Student: What is the target, and where does the antibody sit on it?

Tutor: It is AggB from Escherichia coli. The antibody Fv is modelled against a patch of strands and adjoining loops. All structures and outcomes here are computed rather than measured, so real binding may differ.

Student: Here is the target: AEITLISHKTLGSQLRDGMKLATGRIACREPHDGFHIWINASQNGKVGHYIVQNNRETKHELKVKIGGGGWSSSLIEGQRGVYRQGEEKQAIFDIMSDGNQYSAPGEYIFSVSGECLISRG

And the starting design: VH: QVQLVQSGAEVKKPGSSVKVSCKASGYTFTDFNISWVRQAPGQGLEYLGIIDPDNGKANYNEKFKGRVTITADKSTSTAYMELSSLRSEDTAVYYCARFIVTDDYDEPFKSVWGQGTMVTVSS VL: DVVMTQSPLSLPVTLGQPASISCRSSQSLLDPHFGNLLYWFQQRPGQSPRRLIYEVSNRDSGVPDRFSGSGSGTDFTLKISRVEAEDVGVYYCMQSLDRLRTFGQGTKLEIK

Predicted structure:
């Protein structure tokens, strides 16, 4: 899978729950029936929710969630991240503020991974 | 914007074949699959098959038992559906569609249907 | 083959009144990763179909909020809270468990 992100300029400000912090795309060229994505960061309670640290000052944390419309958490326990059905070559996802919060100035790097899935066979 | 424009109506005799075209514009043709759906007069929607234009692979509804061929031409951004050994019950409007099975996020990901092509099979 | 069964097939409704359409599948549409893979389409007279609702309850953009979907597993419902003249047409449910989708028979909604 190939993943690209475009960050939005919202850092150093008050964030509202669900405000888009980055928009990403996962591309799957191989045959597939779905997409699976996650952030490589500590989970913040629920699946698909994370704590991302400021790159320069790790004391500063940002609570985020990944997905958006059409993405869902698995009902299977122990599964990470979020899933979306689709056979199209790409899918769009968002990284969003998880709750109302203040984002400290600096850089937050979102390390996103994903895979192309065949869910039903 | 995103459009699927189909070829015009056809009148065919039983036993012949028909090939309907579906020209895509407003997006990268090879990034999305094209589905074909038909609707006989007064009847519901029936799924025929789907093609991945990037690699040319298609999947077909088994009901048609090899009578349907779906192809795509990357150079013209056009998908085709050919139905052979036509019967009177194949009289229908044939649609091509670009399905997005999740949200319609923005224009490139919006589900779009062609205008439909009436195919009439009569002796 | 996943068989989709709609009821009623004909639905005459007085303008301004609610309408309800049932869709039942021959097997569960619940995928443990993707959720319930049930979709609703509207076909106005003389027009191509359009998607109204994806994955049970999510309205496409531009779809009025008087349309709502619900259900899980094998039983699903489309509701129109107050029918308007523009709602006349045929409504289809569709399953998307794999690439080869199937539709219900359609429900023809008419103003009486």
């Amino acid at each position: 899978a190939e993943i690209t992100l475009i960050s939005h300029k919202t850092l150093g400000s008050q964030l509202r729950d669900g405000m888009k912090l980055a928009t990403g795309r996962i591309a799957c060229r191989e045959p597939h029936d779905g997409f699976h994505i996650w952030i490589n960061a500590s989970q913040n309670g629920k699946v698909g929710h994370y704590i991302v640290q400021n790159n320069r000052e790790t004391k500063h944390e940002l609570k985020v969630k990944i997905g958006g419309g059409g993405w869902s958490s698995s009902l299977i326990e122990g599964q990470r991240g979020v899933y979306r059905q689709g056979e199209e070559k790409q899918a769009i996802f968002d990284i969003m503020s998880d709750g109302n919060q203040y984002s400290a100035p600096g850089e937050y790097i979102f390390s996103v991974s994903g895979e192309c899935l065949i869910s039903r066979g | 914007q995103v459009q699927l424009v189909q070829s015009g109506a056809e009148v065919k005799k039983p036993g012949s074949s028909v090939k309907v075209s579906c020209k895509a514009s407003g997006y990268t043709f090879t990034d999305f699959n094209i589905s074909w759906v038909r609707q006989a007069p007064g009847q519901g929607l029936e799924y025929l098959g789907i093609i991945d234009p990037d690699n040319g692979k298609a999947n077909y509804n088994e009901k048609f038992k090899g009578r349907v061929t779906i192809t795509a031409d990357k150079s013209t951004s056009t998908a085709y559906m050919e139905l052979s050994s036509l019967r009177s019950e194949d009289t229908a409007v044939y649609y091509c569609a670009r399905f997005i099975v999740t949200d319609d996020y923005d224009e490139p990901f919006k589900s779009v249907w062609g205008q439909g092509t009436m195919v009439t099979v009569s002796s | 083959d996943v068989v989709m069964t709609q009821s009623p097939l004909s639905l005459p409704v007085t303008l301004g009144q609610p309408a309800s359409i049932s869709c039942r599948s021959s097997q569960s549409l619940l995928d443990p990763h993707f959720g319930n893979l049930l979709y609703w389409f509207q076909q106005r007279p003389g027009q191509s179909p359009r998607r109204l609702i994806y994955e049970v309850s999510n309205r496409d953009s531009g779809v009025p909020d008087r349309f709502s979907g619900s259900g899980s597993g094998t039983d699903f419902t489309l509701k129109i809270s107050r029918v308007e003249a523009e709602d006349v047409g045929v409504y289809y449910c569709m399953q998307s468990l794999d690439r080869l989708r199937t539709f219900g028979q359609g429900t023809k909604l008419e103003i009486k």

Tutor: Antibody residues carry HC or LC, for heavy or light chain, and unprefixed residues are the target's. Numbering is sequential along each chain. Each variant is compared with the best so far, the working design.

Student: I'm worried HC Y105D might wreck binding. Should I be?

Tutor: No, it is predicted to leave binding alone, and the working design stays. This CDR-H3 tyrosine rests on I92 and hydrogen-bonds to D94. Aspartate makes no lasting contact, which suggests those interactions are dispensable.

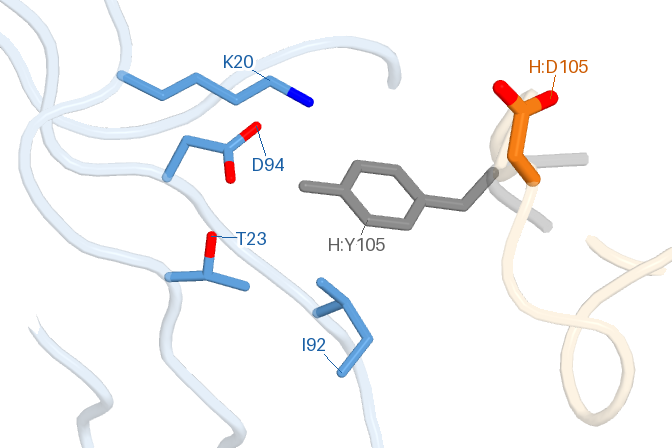
HC Y105D near K20, T23, I92 and D94, with the old side chain gray, the new one orange and target residues blue. The close-ups each come from a single predicted structure, whose polar contacts are dashed; the text goes by what most predictions agree on, which may be fewer bonds.

Student: What do HC D31F and HC T102A together do to binding?

Tutor: Improvement, predicted to be slight, and both carry forward. In CDR-H1, phenylalanine keeps the backbone hydrogen bond with K89 and adds packing against K89 and Q90. In CDR-H3, alanine still touches R84 but loses threonine's hydrogen bond. The new packing may outweigh that loss, though this pair alone cannot assign credit.

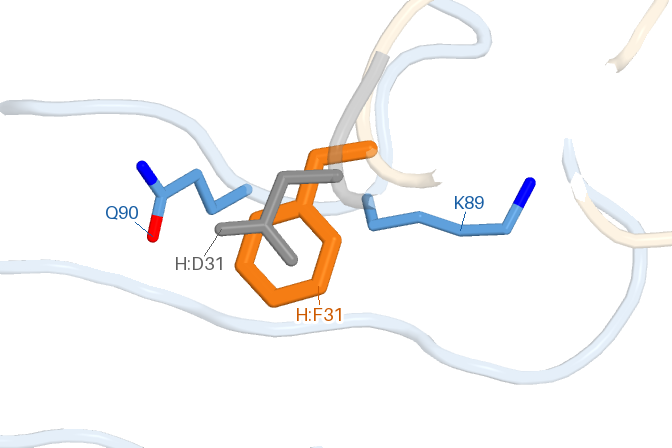
HC D31F beside K89 and Q90.

Student: What is the expected outcome of HC I50N?

Tutor: Probably unchanged binding, so it is not kept. The CDR-H2 isoleucine only grazes E87, and asparagine finds no steady partner, so little seems at stake.

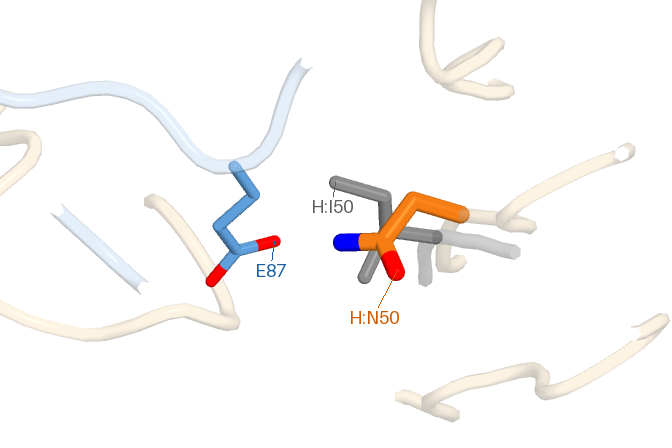
HC I50N near E87.

Student: Characterise the outcome of HC A102T, HC Y105D and LC P32K together.

Tutor: Unchanged predicted binding, and none is adopted. Threonine touches G70 instead of R84, and aspartate gives up only faint contacts. In CDR-L1, lysine preserves proline's backbone bonds to S74 and L75 and its contact with I76, which may explain the tie.

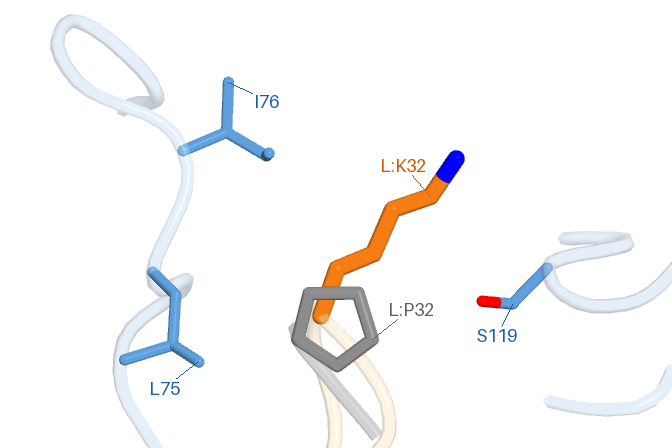
LC P32K with L75, I76 and S119.

Student: True or false: HC F31D with LC P32Y would outperform the working design.

Tutor: False, it is predicted to underperform. Tyrosine retains the backbone bonds and adds packing against L75, but aspartate loses the ring's contact with Q90. Either edit could be responsible.

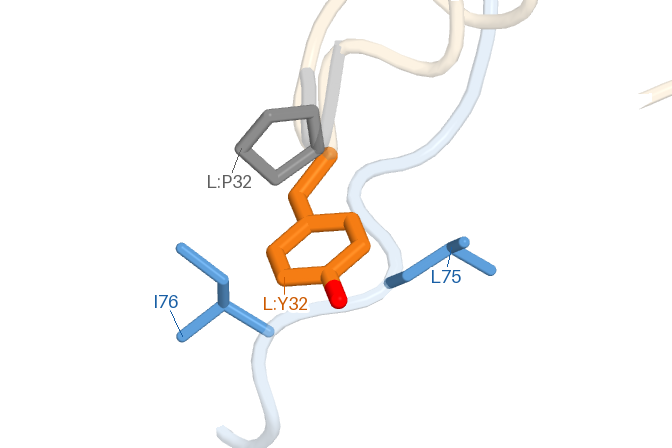
LC P32Y beside L75 and I76.

Student: Would LC L97T bind less well than the working design?

Tutor: No, about as well in the prediction, so leucine stays. This CDR-L3 position trades packing against R120 for a backbone hydrogen bond to it, apparently an even exchange.

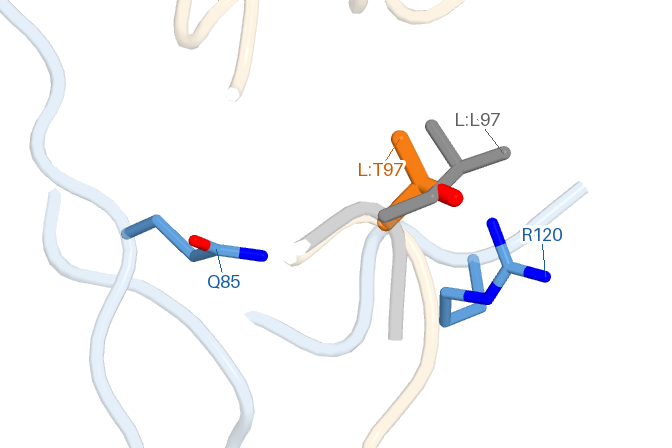
LC L97T near Q85 and R120.

Student: Should I worry about HC F31D on its own?

Tutor: Yes, binding is predicted to worsen greatly. Aspartate still contacts K89 and even hydrogen-bonds to Q90, but no longer packs against it. A broad ring probably suits the carbon stretches of those side chains better than a small charge that is costly to take out of water. The contacts do not clearly explain the milder drop alongside LC P32Y.

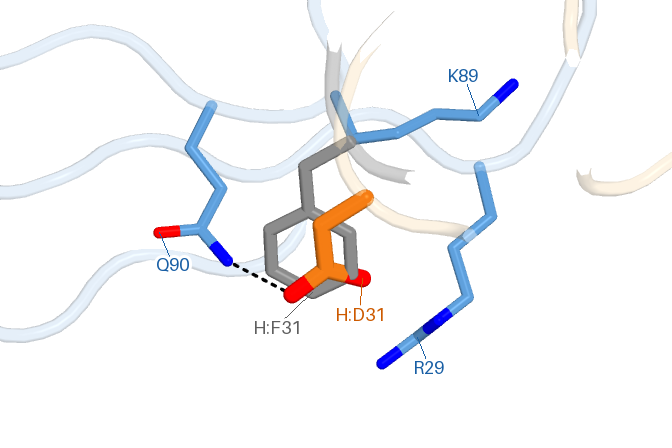
HC F31D with R29, K89 and Q90.

Student: Give me a verdict on the effect of LC L97Y.

Tutor: Decline, predicted to be large. Tyrosine keeps the packing against R120 and adds a hydrogen bond, yet CDR-H1 loses contacts with E87, E88 and K89. The bulkier ring may unsettle the fit elsewhere.

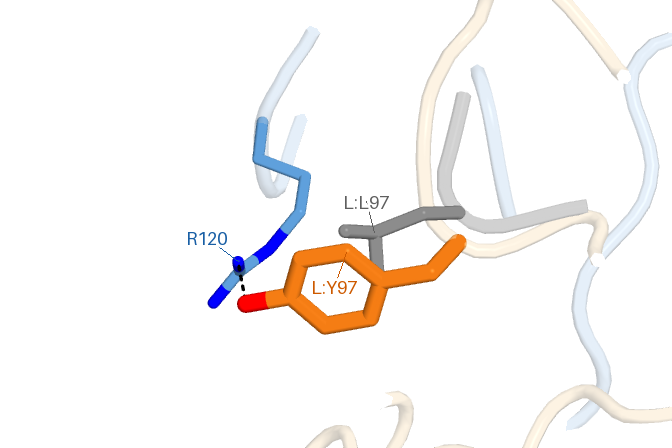
LC L97Y beside R120.

Student: What should I expect from HC V101D, LC D31N and LC G35L together?

Tutor: Diminished binding is expected. The salt bridge to R120 passes from LC D31 to the new CDR-H3 aspartate, asparagine bonds to Q85 and S119, and leucine, like glycine, makes only glancing contact. The antibody shifts, and LC P32 loses its backbone bonds to S74 and L75. That may be the cost, but no single edit can be blamed.

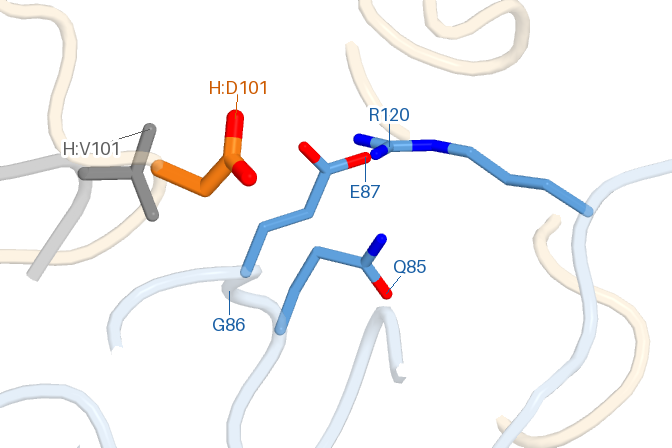
HC V101D with Q85, G86, E87 and R120.

Student: How would you characterise LC P32D?

Tutor: Impaired binding, as modelled. Aspartate keeps proline's contacts, but neighbouring LC H33 loses its backbone bond to S72, and HC F31 leaves Q90. Proline may help shape the loop, although the tie with the lysine-containing variant suggests it is not indispensable.

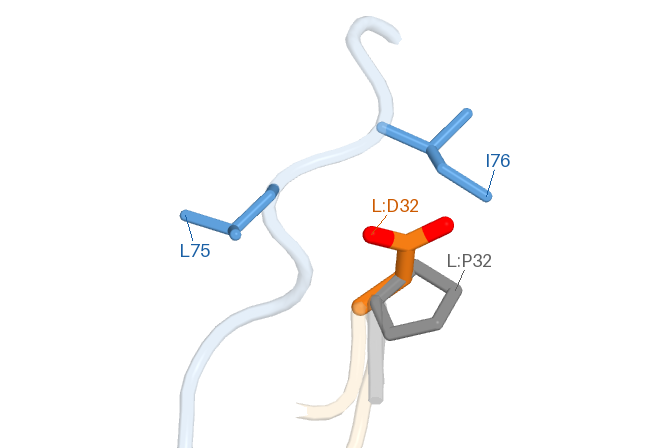
LC P32D beside L75 and I76.

Student: True or false: LC F34M would beat the working design.

Tutor: False, weaker binding is predicted. This CDR-L1 ring lies against G34, Y83, R84, Q85 and L117, of which methionine reaches only R84 and Q85. A flexible chain seems to cover this strand surface less well than a flat ring.

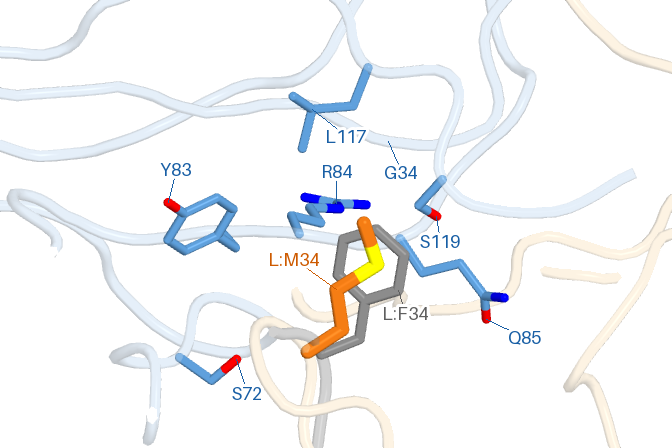
LC F34M among G34, S72, Y83, R84, Q85, L117 and S119.

Student: Would a variant with HC D54E, HC I100V and LC D31H bind less well?

Tutor: No, it is predicted to bind better, and all three join the working design. Glutamate in CDR-H2 stays against K89, and valine in CDR-H3 remains peripheral. Histidine replaces the R120 salt bridge with a hydrogen bond to S119. That bridge appears unnecessary, but the source of the gain is unresolved.

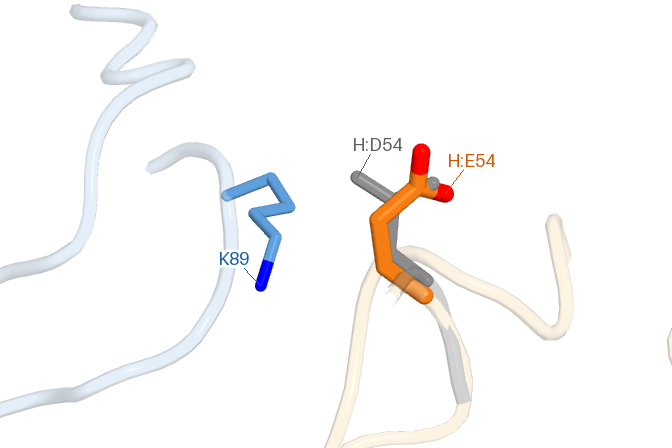
HC D54E beside K89.

Student: I'm worried LC Y39F might hurt binding. Should I be?

Tutor: No, a slight enhancement is predicted, and it is kept. The CDR-L1 tyrosine only brushes Q85, and phenylalanine has no stable target contact. Removing an underused hydroxyl may let neighbours settle, since LC F34 gains contact with S119 and LC S96 a backbone bond to R120.

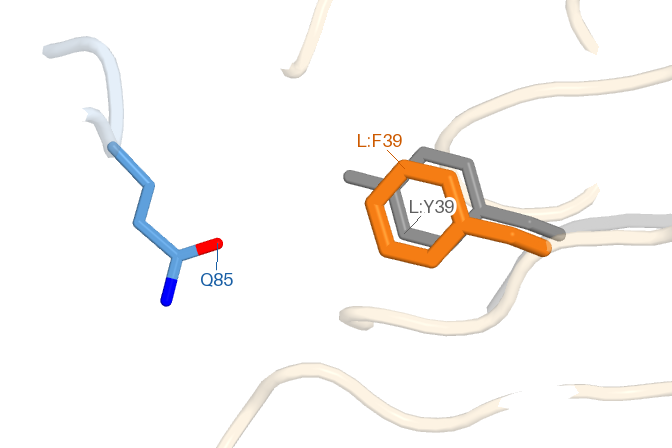
LC Y39F near Q85.

Student: Describe the consequence of HC F32Y.

Tutor: Improvement, a small computed one that carries forward. Both CDR-H1 rings lean on E88. HC D104 gains a salt bridge with R84, but the added hydroxyl has no evident partner to explain the benefit.

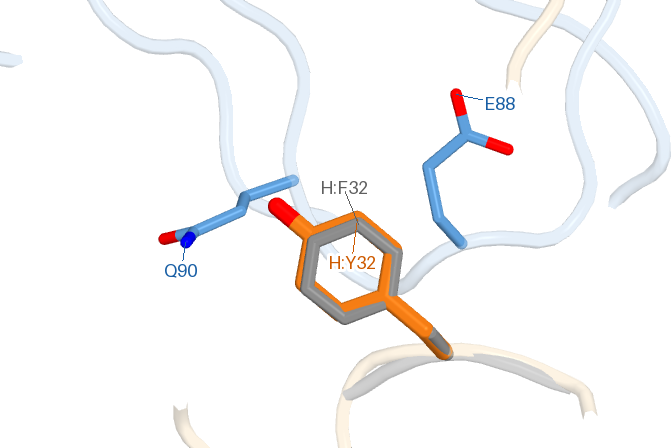
HC F32Y with E88 and Q90.

Student: What is the expected outcome of HC V101Q?

Tutor: Probably diminished binding. Valine sits against R84, whereas glutamine turns to Q85 and hydrogen-bonds there, and the bridge from HC D104 to R84 disappears. A compact nonpolar residue may hold CDR-H3 better beside R84.

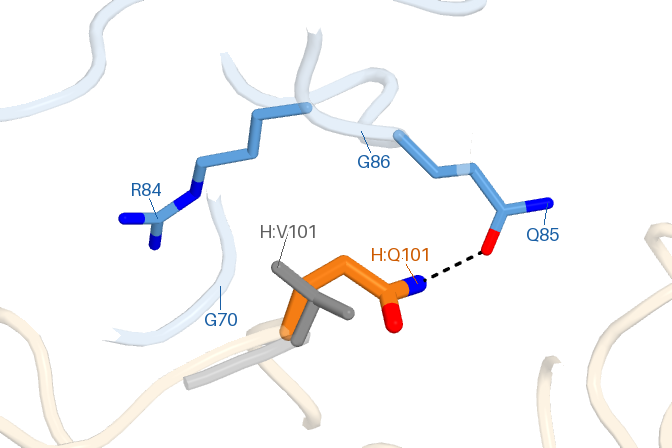
HC V101Q with G70, R84, Q85 and G86.

Student: Characterise the combination of HC Y105D, LC H33Y and LC F39Y.

Tutor: Impaired binding is predicted. Aspartate loses contact with K20. LC Y33 touches more of the target but forfeits histidine's hydrogen bond to S74, while LC Y39, skimming Q85, undoes an earlier small gain. Since HC Y105D is neutral in the starting design, the LC edits are likelier causes.

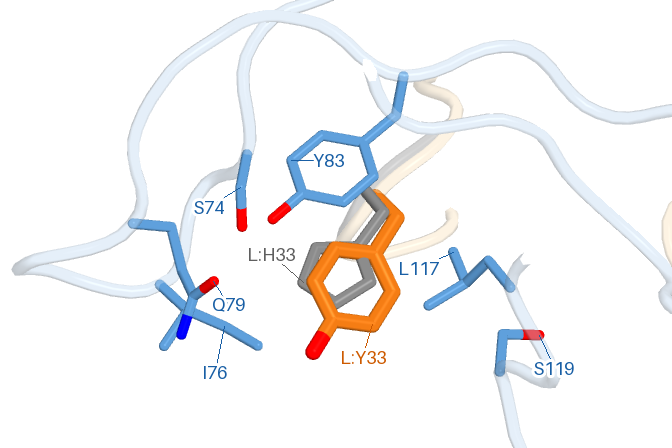
LC H33Y among S74, I76, Q79, Y83, L117 and S119.

Student: True or false: HC F31D, HC Y32F and HC V101E together would outperform the working design.

Tutor: False, predicted binding is far worse. The old residues contact K89, Q90, E88 and R84, but the variant cannot be placed reliably, so its contacts are unknown. The result fits the earlier preferences at all three positions.

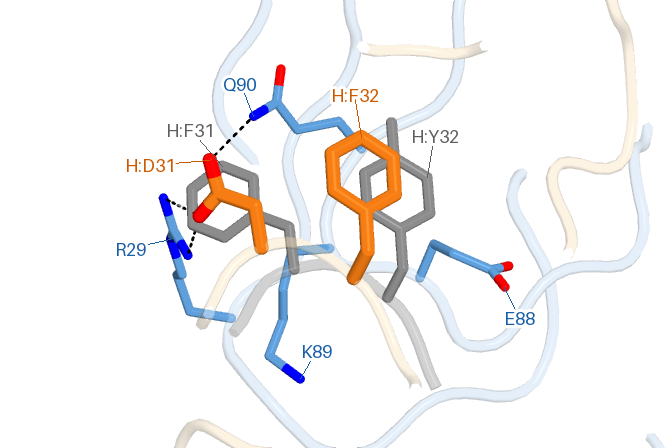
HC F31D and HC Y32F with R29, E88, K89 and Q90.

Student: Would LC P32T bind less well than the working design?

Tutor: Yes, less well by prediction. Threonine keeps the L75 backbone bond and the I76 contact but loses the bond to S74, and LC H33 comes off I76. Again, proline's rigidity may help position this loop.

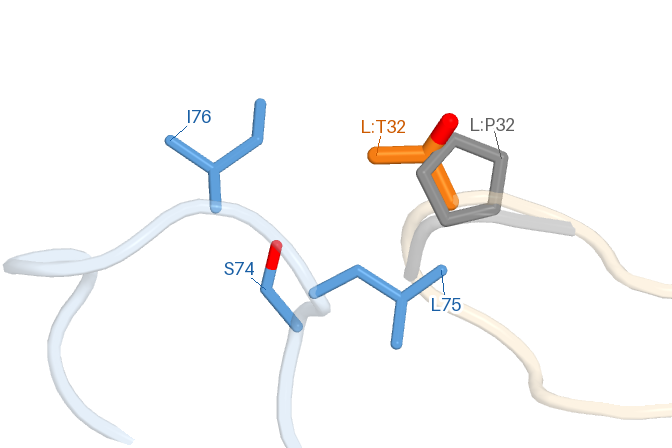
LC P32T with S74, L75 and I76.

Student: Which design comes out best overall?

Tutor: The one carrying HC D31F, HC F32Y, HC D54E, HC I100V, HC T102A, LC D31H and LC Y39F, predicted to bind far better than the start: VH: QVQLVQSGAEVKKPGSSVKVSCKASGYTFTFYNISWVRQAPGQGLEYLGIIDPENGKANYNEKFKGRVTITADKSTSTAYMELSSLRSEDTAVYYCARFVVADDYDEPFKSVWGQGTMVTVSS VL: DVVMTQSPLSLPVTLGQPASISCRSSQSLLHPHFGNLLFWFQQRPGQSPRRLIYEVSNRDSGVPDRFSGSGSGTDFTLKISRVEAEDVGVYYCMQSLDRLRTFGQGTKLEIK

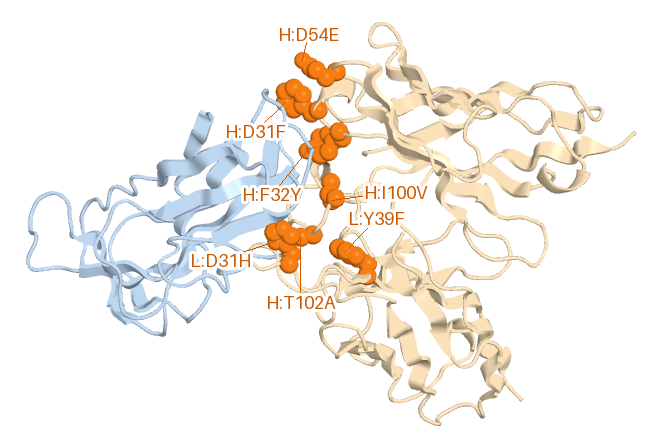
The final complex, with the target pale blue, the antibody pale orange and side chains that differ from the start as orange spheres.

Student: So what does this target want from a binder?

Tutor: The predictions favor two aromatic anchors: HC F31 against K89 and Q90, and LC F34 on the strand surface around Y83. They also favor LC P32 and LC H33 hydrogen-bonding along the loop from S72 to L75, and compact, nonpolar HC V101 beside R84. HC Y32 and LC F39 are smaller refinements, while HC I50 and HC Y105 tolerate the replacements tried.

They disfavor aspartate in place of HC F31 or LC P32, threonine for LC P32, methionine for LC F34, a bulky ring for LC L97 and polar replacements for HC V101. Several variants gain a hydrogen bond yet lose predicted binding, so weigh any new contact against what the rest of the interface gives up.